# A nanobody against a PAS domain-containing protein

A valine in a helical stretch of the target lies where all three binding loops of a nanobody meet. Around it are an isoleucine, an arginine and a loop rich in proline and aspartate. The target is a PAS domain-containing protein from Microbacteriaceae, and the sequence shown may be just one domain of it.

Target: METTTVNSAELGRIFNALPESYVVVDPAGVIVAATDSFLAATGATRERVLGIDITVAFPDNPDDPDANGTTVLRNAINGVVSSGEDAEIPPQRYDMEQPDGSFDTRYWKPTFLPVFAADGSVEFVLHGAVDVTAQVVADQE

Starting nanobody: QVQLQESGGGLVQPGGSLRLSCAASGSTFSRYSFGWYRQPPGKQREWVATIDFKGNTNYADSVKGRFAISRDNAKNTVYLQMNDLKPEDTAVYYCNANSRTDSSWGQGTQVTVSS

A model of the two together, with the target as the first chain:
Amino acid sequence: METTTVNSAELGRIFNALPESYVVVDPAGVIVAATDSFLAATGATRERVLGIDITVAFPDNPDDPDANGTTVLRNAINGVVSSGEDAEIPPQRYDMEQPDGSFDTRYWKPTFLPVFAADGSVEFVLHGAVDVTAQVVADQE
Amino acid sequence: QVQLQESGGGLVQPGGSLRLSCAASGSTFSRYSFGWYRQPPGKQREWVATIDFKGNTNYADSVKGRFAISRDNAKNTVYLQMNDLKPEDTAVYYCNANSRTDSSWGQGTQVTVSS
Repeated sequence: METTTVNSAELGRIFNALPESYVVVDPAGVIVAATDSFLAATGATRERVLGIDITVAFPDNPDDPDANGTTVLRNAINGVVSSGEDAEIPPQRYDMEQPDGSFDTRYWKPTFLPVFAADGSVEFVLHGAVDVTAQVVADQE
Repeated sequence: QVQLQESGGGLVQPGGSLRLSCAASGSTFSRYSFGWYRQPPGKQREWVATIDFKGNTNYADSVKGRFAISRDNAKNTVYLQMNDLKPEDTAVYYCNANSRTDSSWGQGTQVTVSS
């Protein structure tokens, strides 16, 4: 019995409170957890996104015919699942839907890390997303 | 807010086929991504397939090659064609439309695969 360690519920609350923006998906890309910071940064609620395919929860901007953030995200998740290796991608434009239905221009620096089951298979992918919009806009002047 | 109504469920023998429909109303269908989810007896709801507003599709491994999701924007309808059905496909199937401004589920339609 490990009486000096946190239990599962406490660990879940600790994860949620992390200052970094993380979302956790299963190998199919279905959202199973997210930090409070990720939800704030994306304007989402945990209730709306848990159990939902990440590419449905965060769609491409339909007013931008060149938007491909969901494809990049899917390919990265699939790559981590198949290889078992982490991935980091250069900043990606991924516009965020606002409450009024419009989309804000955003750039994100995404990271993807495998979380392994006891048998060595990838059980989850931990996706980190840092909003780098200000840096990207400044560099494009 | 989008409203969803599933139909087309029923009883089918193993190896058989069914086509589920999800009729959408009350919102601009073409801007939504849609998914099919299922809840097997005594189990939690699980994802089956997704189609985004561009028509890109994705599938759970358990249904790849057997199920096909499609959408008809003119009819505001999403379909799930289910072929080579197996007893483990038995579940209530739910349609979902989700965006950050709107999230809706249908009432579900029962699919039972039994000999």

Residues are numbered sequentially along each chain, without an antibody scheme. All structures and changes in binding described here come from computation, not experiment. Each candidate is built from the best design so far, the incumbent, and ranked against it.

## CDR1 and CDR3 around the central valine

The binder substitution Ser33→Met ranks far worse than the starting design. This CDR1 serine rests against the central valine, the target's Val56, whereas the methionine version cannot be placed reliably on the target. A long side chain may simply lack room here.

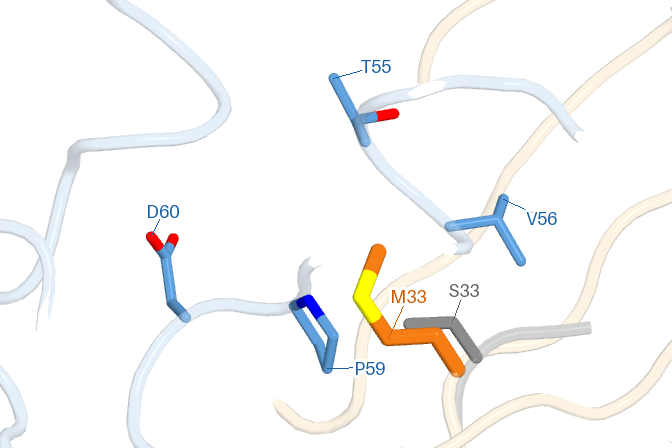
Ser33→Met beside target Thr55, Val56, Pro59 and Asp60, with the old side chain gray, the new one orange and target residues blue. Only one of the repeated predictions is pictured each time, with dashes for its possible hydrogen bonds; the text goes by what most predictions agree on, which may be fewer bonds.

Arg31→Tyr, in the same loop, also ranks far worse. The arginine lies against the target's Pro62 and forms a salt bridge with its Asp63. Tyrosine carries no positive charge, which may be why no convincing complex emerges.

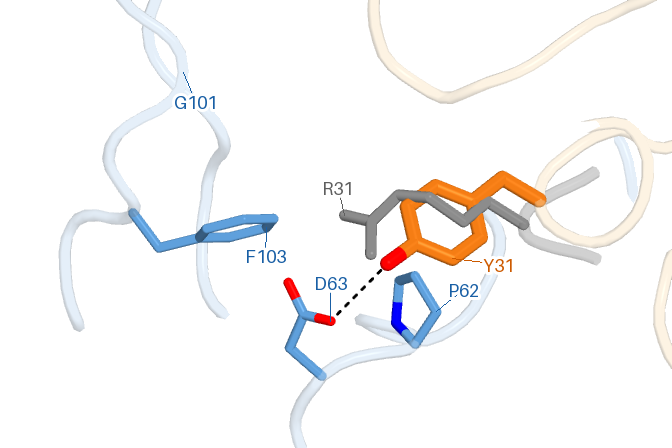
Arg31→Tyr near target Pro62, Asp63, Gly101 and Phe103.

With Asn98→His in CDR3, the ranking is essentially unchanged. Asparagine touches the target's Val56, and the larger histidine extends that contact to target Arg48 and Ile52. Touching more surface brings no predicted advantage, so the starting design remains the incumbent.

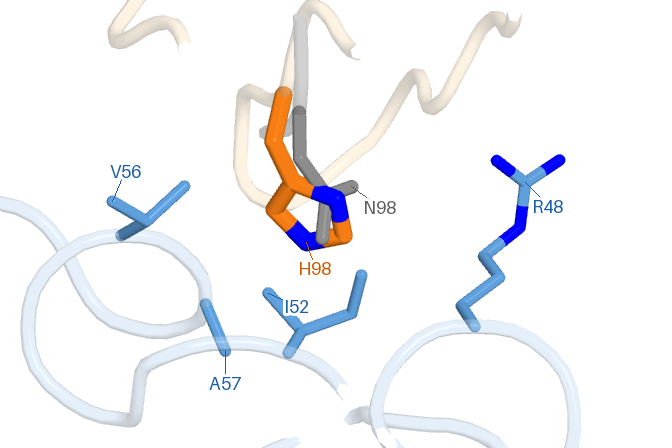
Asn98→His among target Arg48, Ile52, Val56 and Ala57.

A candidate combining Phe53→Ile, Asn98→Trp and Asp102→Gln ranks far worse. In the incumbent, Phe53 covers target Asp60 and Pro62, Asn98 meets target Val56, and Asp102 only grazes target Arg48. The candidate has no dependable binding geometry. Losing the ring at 53 or crowding position 98 could be responsible, but the effects cannot be separated.

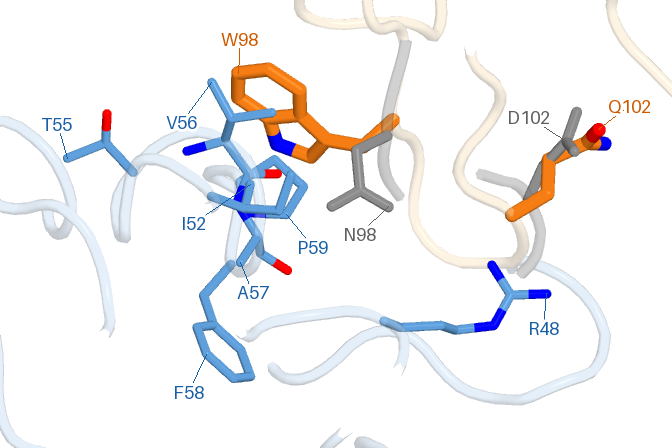
Asn98→Trp and Asp102→Gln laid onto the earlier design's pose, near target Arg48, Ile52 and Val56.

Arg31→Phe ranks far worse than the incumbent, which is still the starting design. Like tyrosine, phenylalanine leaves the complex poorly defined. Both results suggest that a ring beside the target's Pro62 cannot replace the charge pairing with its Asp63.

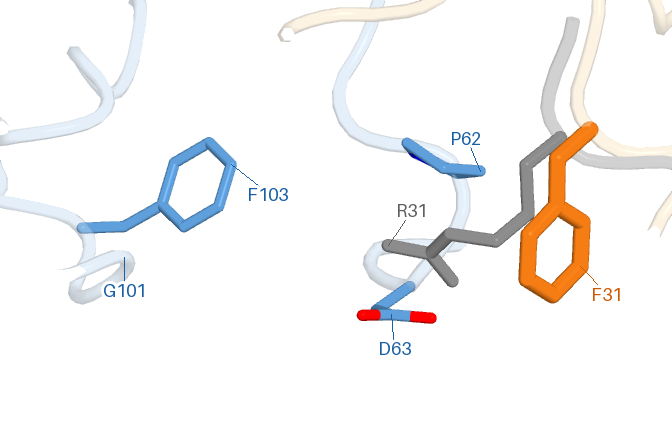
Arg31→Phe near target Pro62, Asp63, Gly101 and Phe103.

## The tip of CDR3 and the acidic loop

Together, Lys54→Asn, Arg100→Gln and Ser103→Val rank far better, and this candidate becomes the incumbent. Position 54 gives up a salt bridge to target Asp60 and a hydrogen bond to the backbone of target Ala67, keeping no stable contact. Val103 leans on target Arg48, as serine did.

At position 100, both arginine and glutamine lie against the target's Phe58, Met96 and Glu97 and hydrogen-bond to Glu97. Glutamine loses a bond to the backbone of target Thr42 but gains bonds to the backbones of target Pro59 and Asp95. The binder's main chain at 99 and 100 now also bonds to target Arg48. A shorter, neutral amide that both donates and accepts hydrogen bonds plausibly suits this exposed backbone, although this candidate alone cannot assign the credit.

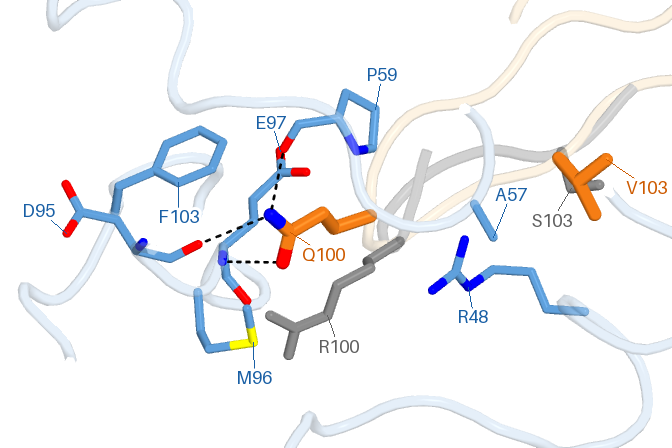
Arg100→Gln and Ser103→Val with target Arg48, Pro59, Asp95, Met96 and Glu97.

The combination of Phe53→Tyr, Asn96→Pro and Asp102→Arg ranks far worse than the new incumbent. Phe53 sits against target Pro59, Asp60 and Pro62, but tyrosine merely brushes target Asp60 and Ala67. Proline loses a faint contact with target Ile52, and Arg102 places a positive charge near target Arg48. Any of these might outweigh a new hydrogen bond from binder Ser99 to target Glu97.

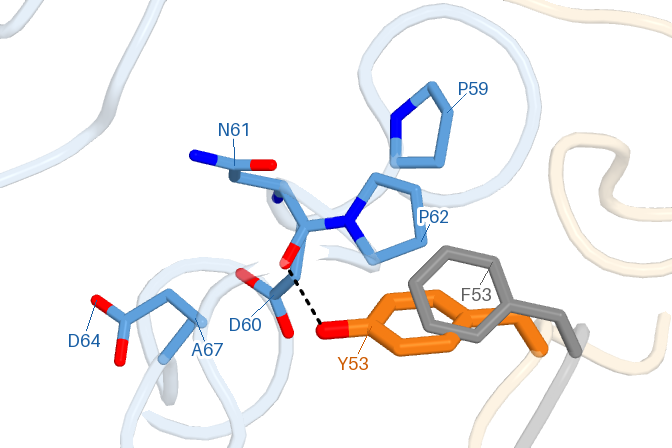
Phe53→Tyr beside target Pro59, Asp60, Pro62 and Ala67.

On this incumbent, Asn98→His ranks worse. Histidine keeps the contact with target Val56 and adds target Ile52. Elsewhere, the backbone of binder Thr101 gains a hydrogen bond to target Glu97, while binder Asn58 loses one to the backbone of target Ala28. The ring may shift how the nanobody sits.

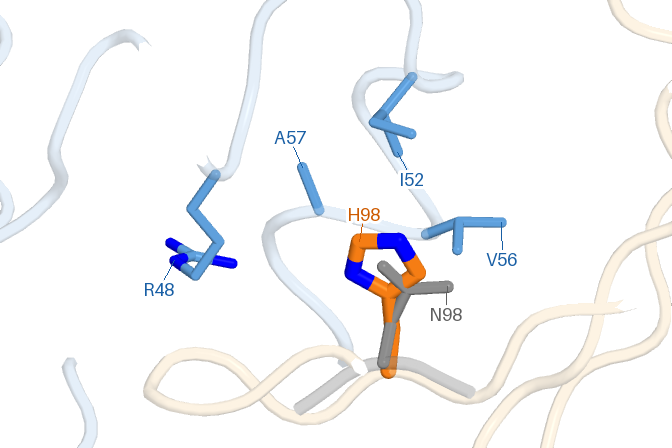
Asn98→His beside target Arg48, Ile52, Val56 and Ala57.

The reversion Gln100→Arg ranks far worse. Glutamine's hydrogen bonds to the target backbone give way to an uncertain placement of the whole binder. Because nothing else changes, this isolates a preference for glutamine, at least alongside binder Asn54 and Val103.

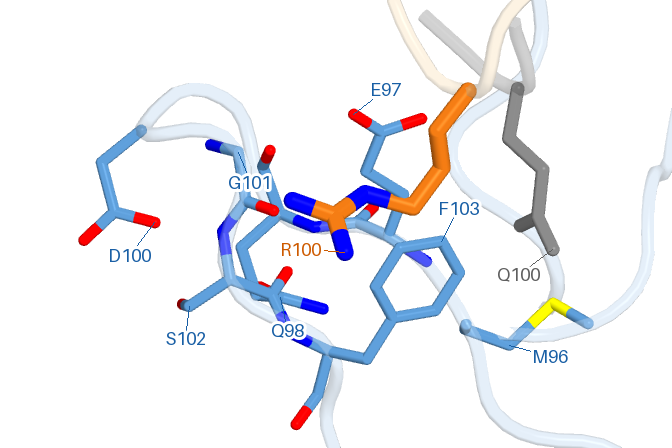
Gln100→Arg laid onto the earlier design's pose, near target Met96, Glu97, Gln98 and Phe103.

## Side chains around the target's Pro59 and Val56

Ser99→Ala ranks far worse, though it removes only a hydroxyl. The serine bonds to target Arg48 through its backbone, which alanine shares, yet the candidate finds no reliable position on the target. The contacts do not explain this.

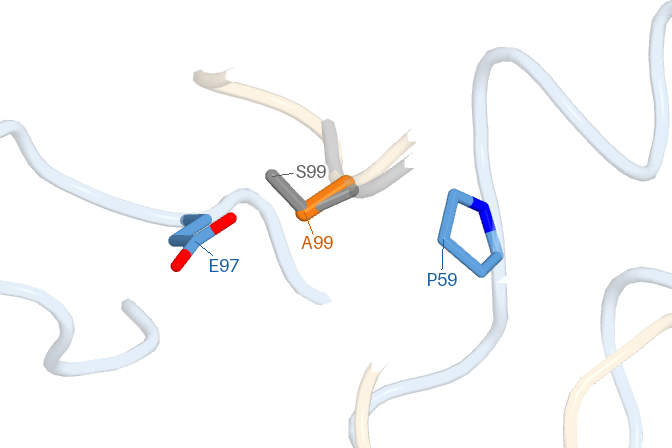
Ser99→Ala with target Pro59 and Glu97.

A candidate carrying Ser33→Asp ranks far worse. Where serine fits against target Val56, aspartate yields no trustworthy complex. Burying a charge beside valine, with target Asp60 nearby, is likely to be costly. Like methionine, aspartate may also be too large.

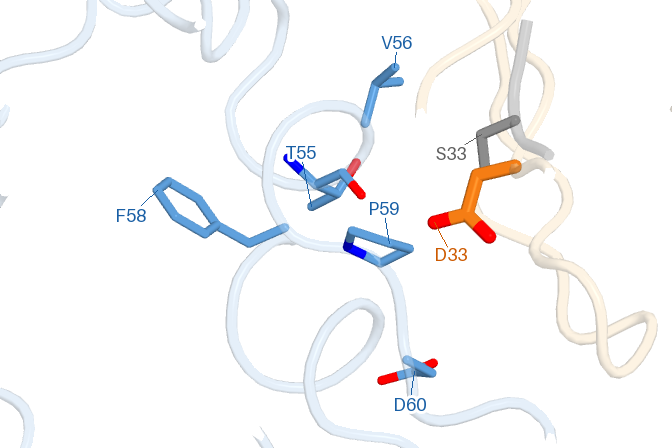
Ser33→Asp near target Thr55, Val56, Pro59 and Asp60.

Made alone, Phe53→Tyr ranks far worse. The ring still meets target Asp60 and Pro62 but no longer lies against target Pro59. The added hydroxyl is thus enough to do harm, perhaps by displacing the ring from its proline contact.

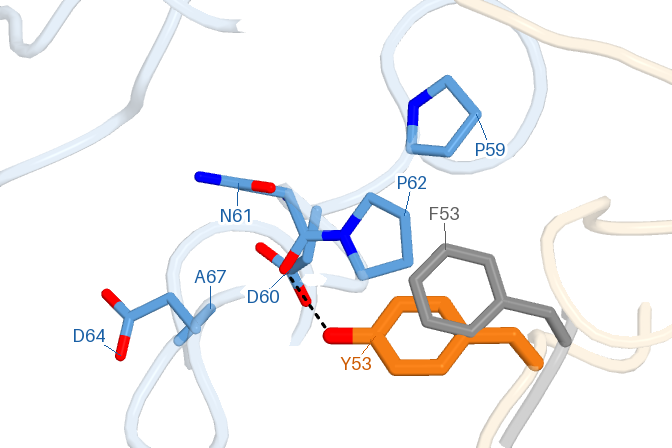
Phe53→Tyr with target Pro59, Asp60, Asn61 and Pro62.

Ser99→Thr ranks better and is carried forward. The backbone hydrogen bond to target Arg48 persists, and no new contact accounts for the gain. Read alongside alanine, the result suggests that a hydroxyl helps shape CDR3, and that threonine's branched side chain may steady the loop further.

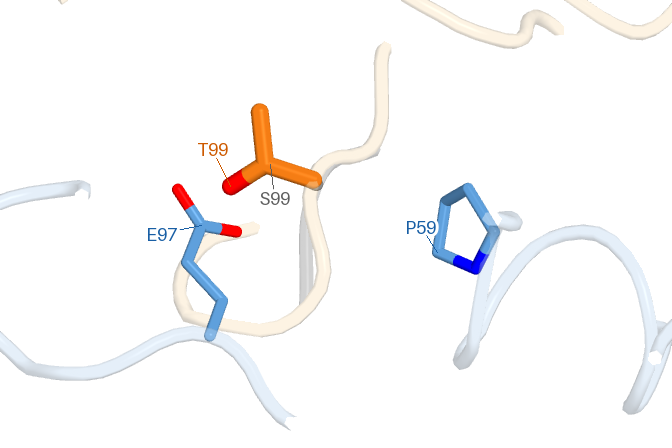
Ser99→Thr with target Pro59 and Glu97.

With the binder's Thr99 in place, Asn98→His ranks worse. Histidine again reaches target Ile52 as well as Val56, and the contacts show no clear cause for the drop. In none of these backgrounds does its wider reach improve predicted binding.

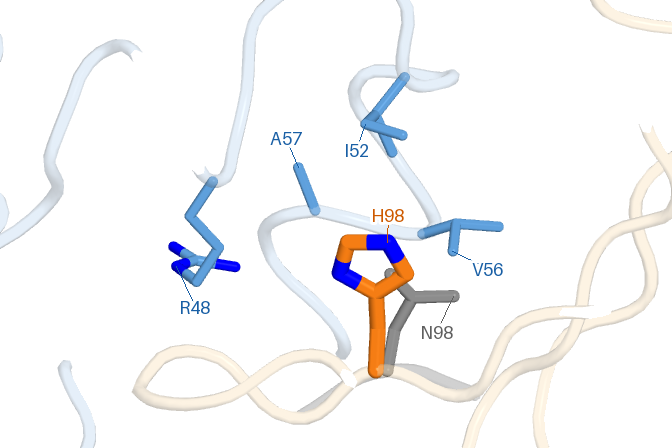
Asn98→His near target Arg48, Ile52, Val56 and Ala57.

## Charged and polar contacts across the loops

Arg31→Tyr, Gln100→Tyr and Val103→Asp together rank far worse. They replace the binder's partner for target Asp63, the amide that bonds to the target backbone, and a nonpolar contact with target Arg48. No credible complex results. Tyrosine at 31 is already unfavorable alone, so little can be inferred about the other substitutions.

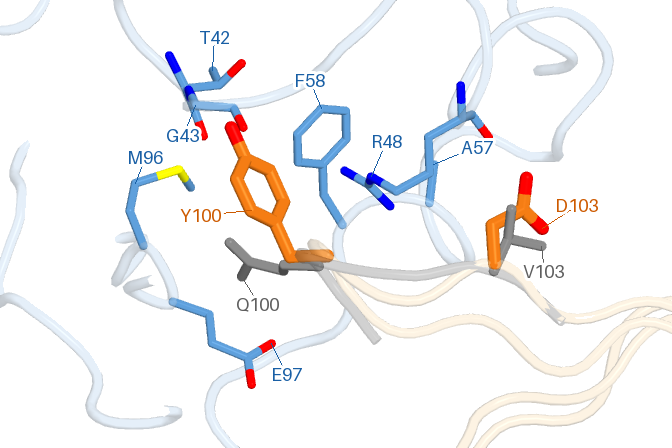
Gln100→Tyr and Val103→Asp laid onto the earlier design's pose, near target Arg48, Phe58, Met96 and Glu97.

Asn54→Lys, a return to the starting residue, ranks better and gives a new incumbent. Asparagine has no lasting contact, whereas lysine reaches target Asp60, restoring the salt bridge along with the hydrogen bond to the backbone of target Ala67. A long, positive side chain appears to suit this acidic loop. The earlier triple substitution therefore probably succeeds despite losing lysine: a favorable combination can hide an unfavorable member.

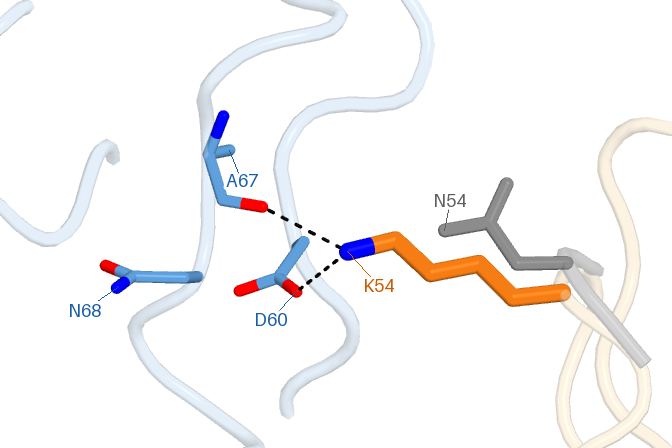
Asn54→Lys with target Asp60, Ala67 and Asn68.

The candidate with Arg31→Tyr, Ser33→Ile and Lys54→Phe ranks far worse. It removes the charges that pair with target Asp63 and Asp60 and adds bulk beside target Val56. Its position on the target is unresolved, and each substitution could contribute.

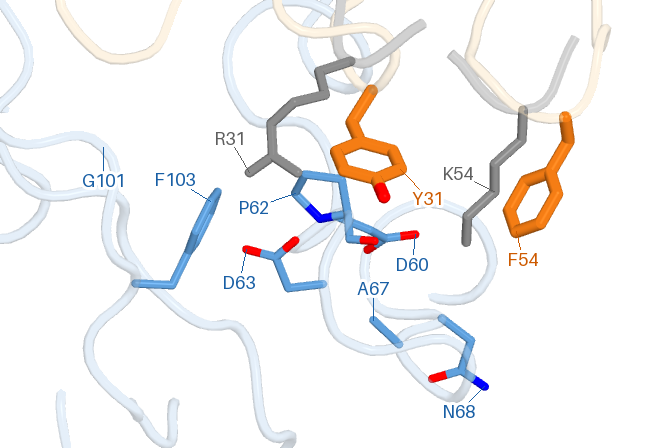
Arg31→Tyr and Lys54→Phe laid onto the earlier design's pose, near target Asp60, Pro62, Asp63 and Ala67.

Combining Asn58→His, Asp102→Gly and Val103→Pro gives a candidate that ranks far worse. The incumbent's Asn58 hydrogen-bonds to target Asp53 and the backbone of target Ala28, while its Val103 and, marginally, Asp102 touch target Arg48. The candidate has no well-defined complex. Histidine may disrupt those bonds, or glycine and proline may reshape CDR3.

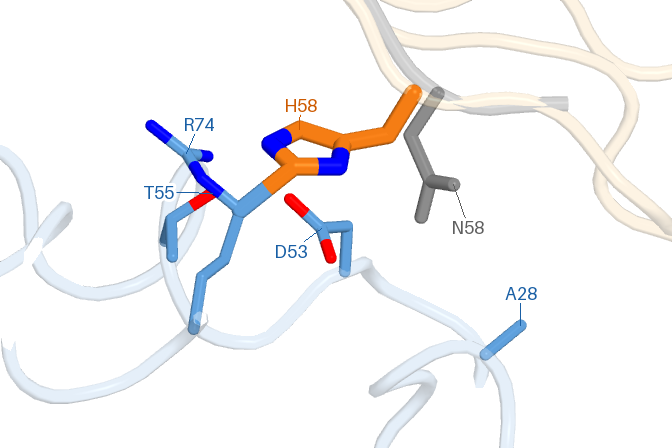
Asn58→His among target Ala28, Asp53, Thr55 and Arg74.

## The interface as a whole

The best design overall carries Ser99→Thr, Arg100→Gln and Ser103→Val. It ranks far better than the starting nanobody, and its interface is predicted with confidence.

Final nanobody: QVQLQESGGGLVQPGGSLRLSCAASGSTFSRYSFGWYRQPPGKQREWVATIDFKGNTNYADSVKGRFAISRDNAKNTVYLQMNDLKPEDTAVYYCNANTQTDVSWGQGTQVTVSS

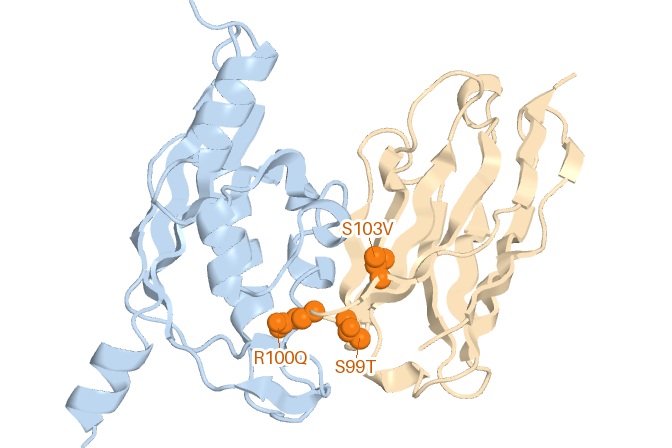
The final complex, with the target pale blue, the binder pale orange and the side chains that differ from the start as orange spheres.

Along the target's acidic loop, the predictions favor positive charges flanking a nonpolar ring: binder Arg31 for target Asp63, binder Lys54 for target Asp60, and binder Phe53 against target Pro59 and Pro62. In CDR3 they favor glutamine at 100, bonding to the target backbone, preceded by threonine at 99. Valine at 103 is compatible with target Arg48, but its own contribution is never isolated.

Around target Val56, the favored binder keeps the compact Ser33, Thr50 and Asn98, with Asn58 bonding to target Asp53 nearby. Its framework aromatics, untested by substitution, complete the surface: Tyr37 and Trp105 on target Ile52, and Trp47 on target Ala28 and Val30.

The predictions disfavor aromatic residues at binder position 31, bulk or negative charge at 33, tyrosine at 53, alanine at 99 and arginine at 100. Histidine at 98 is neutral at best, even though it touches more of the target.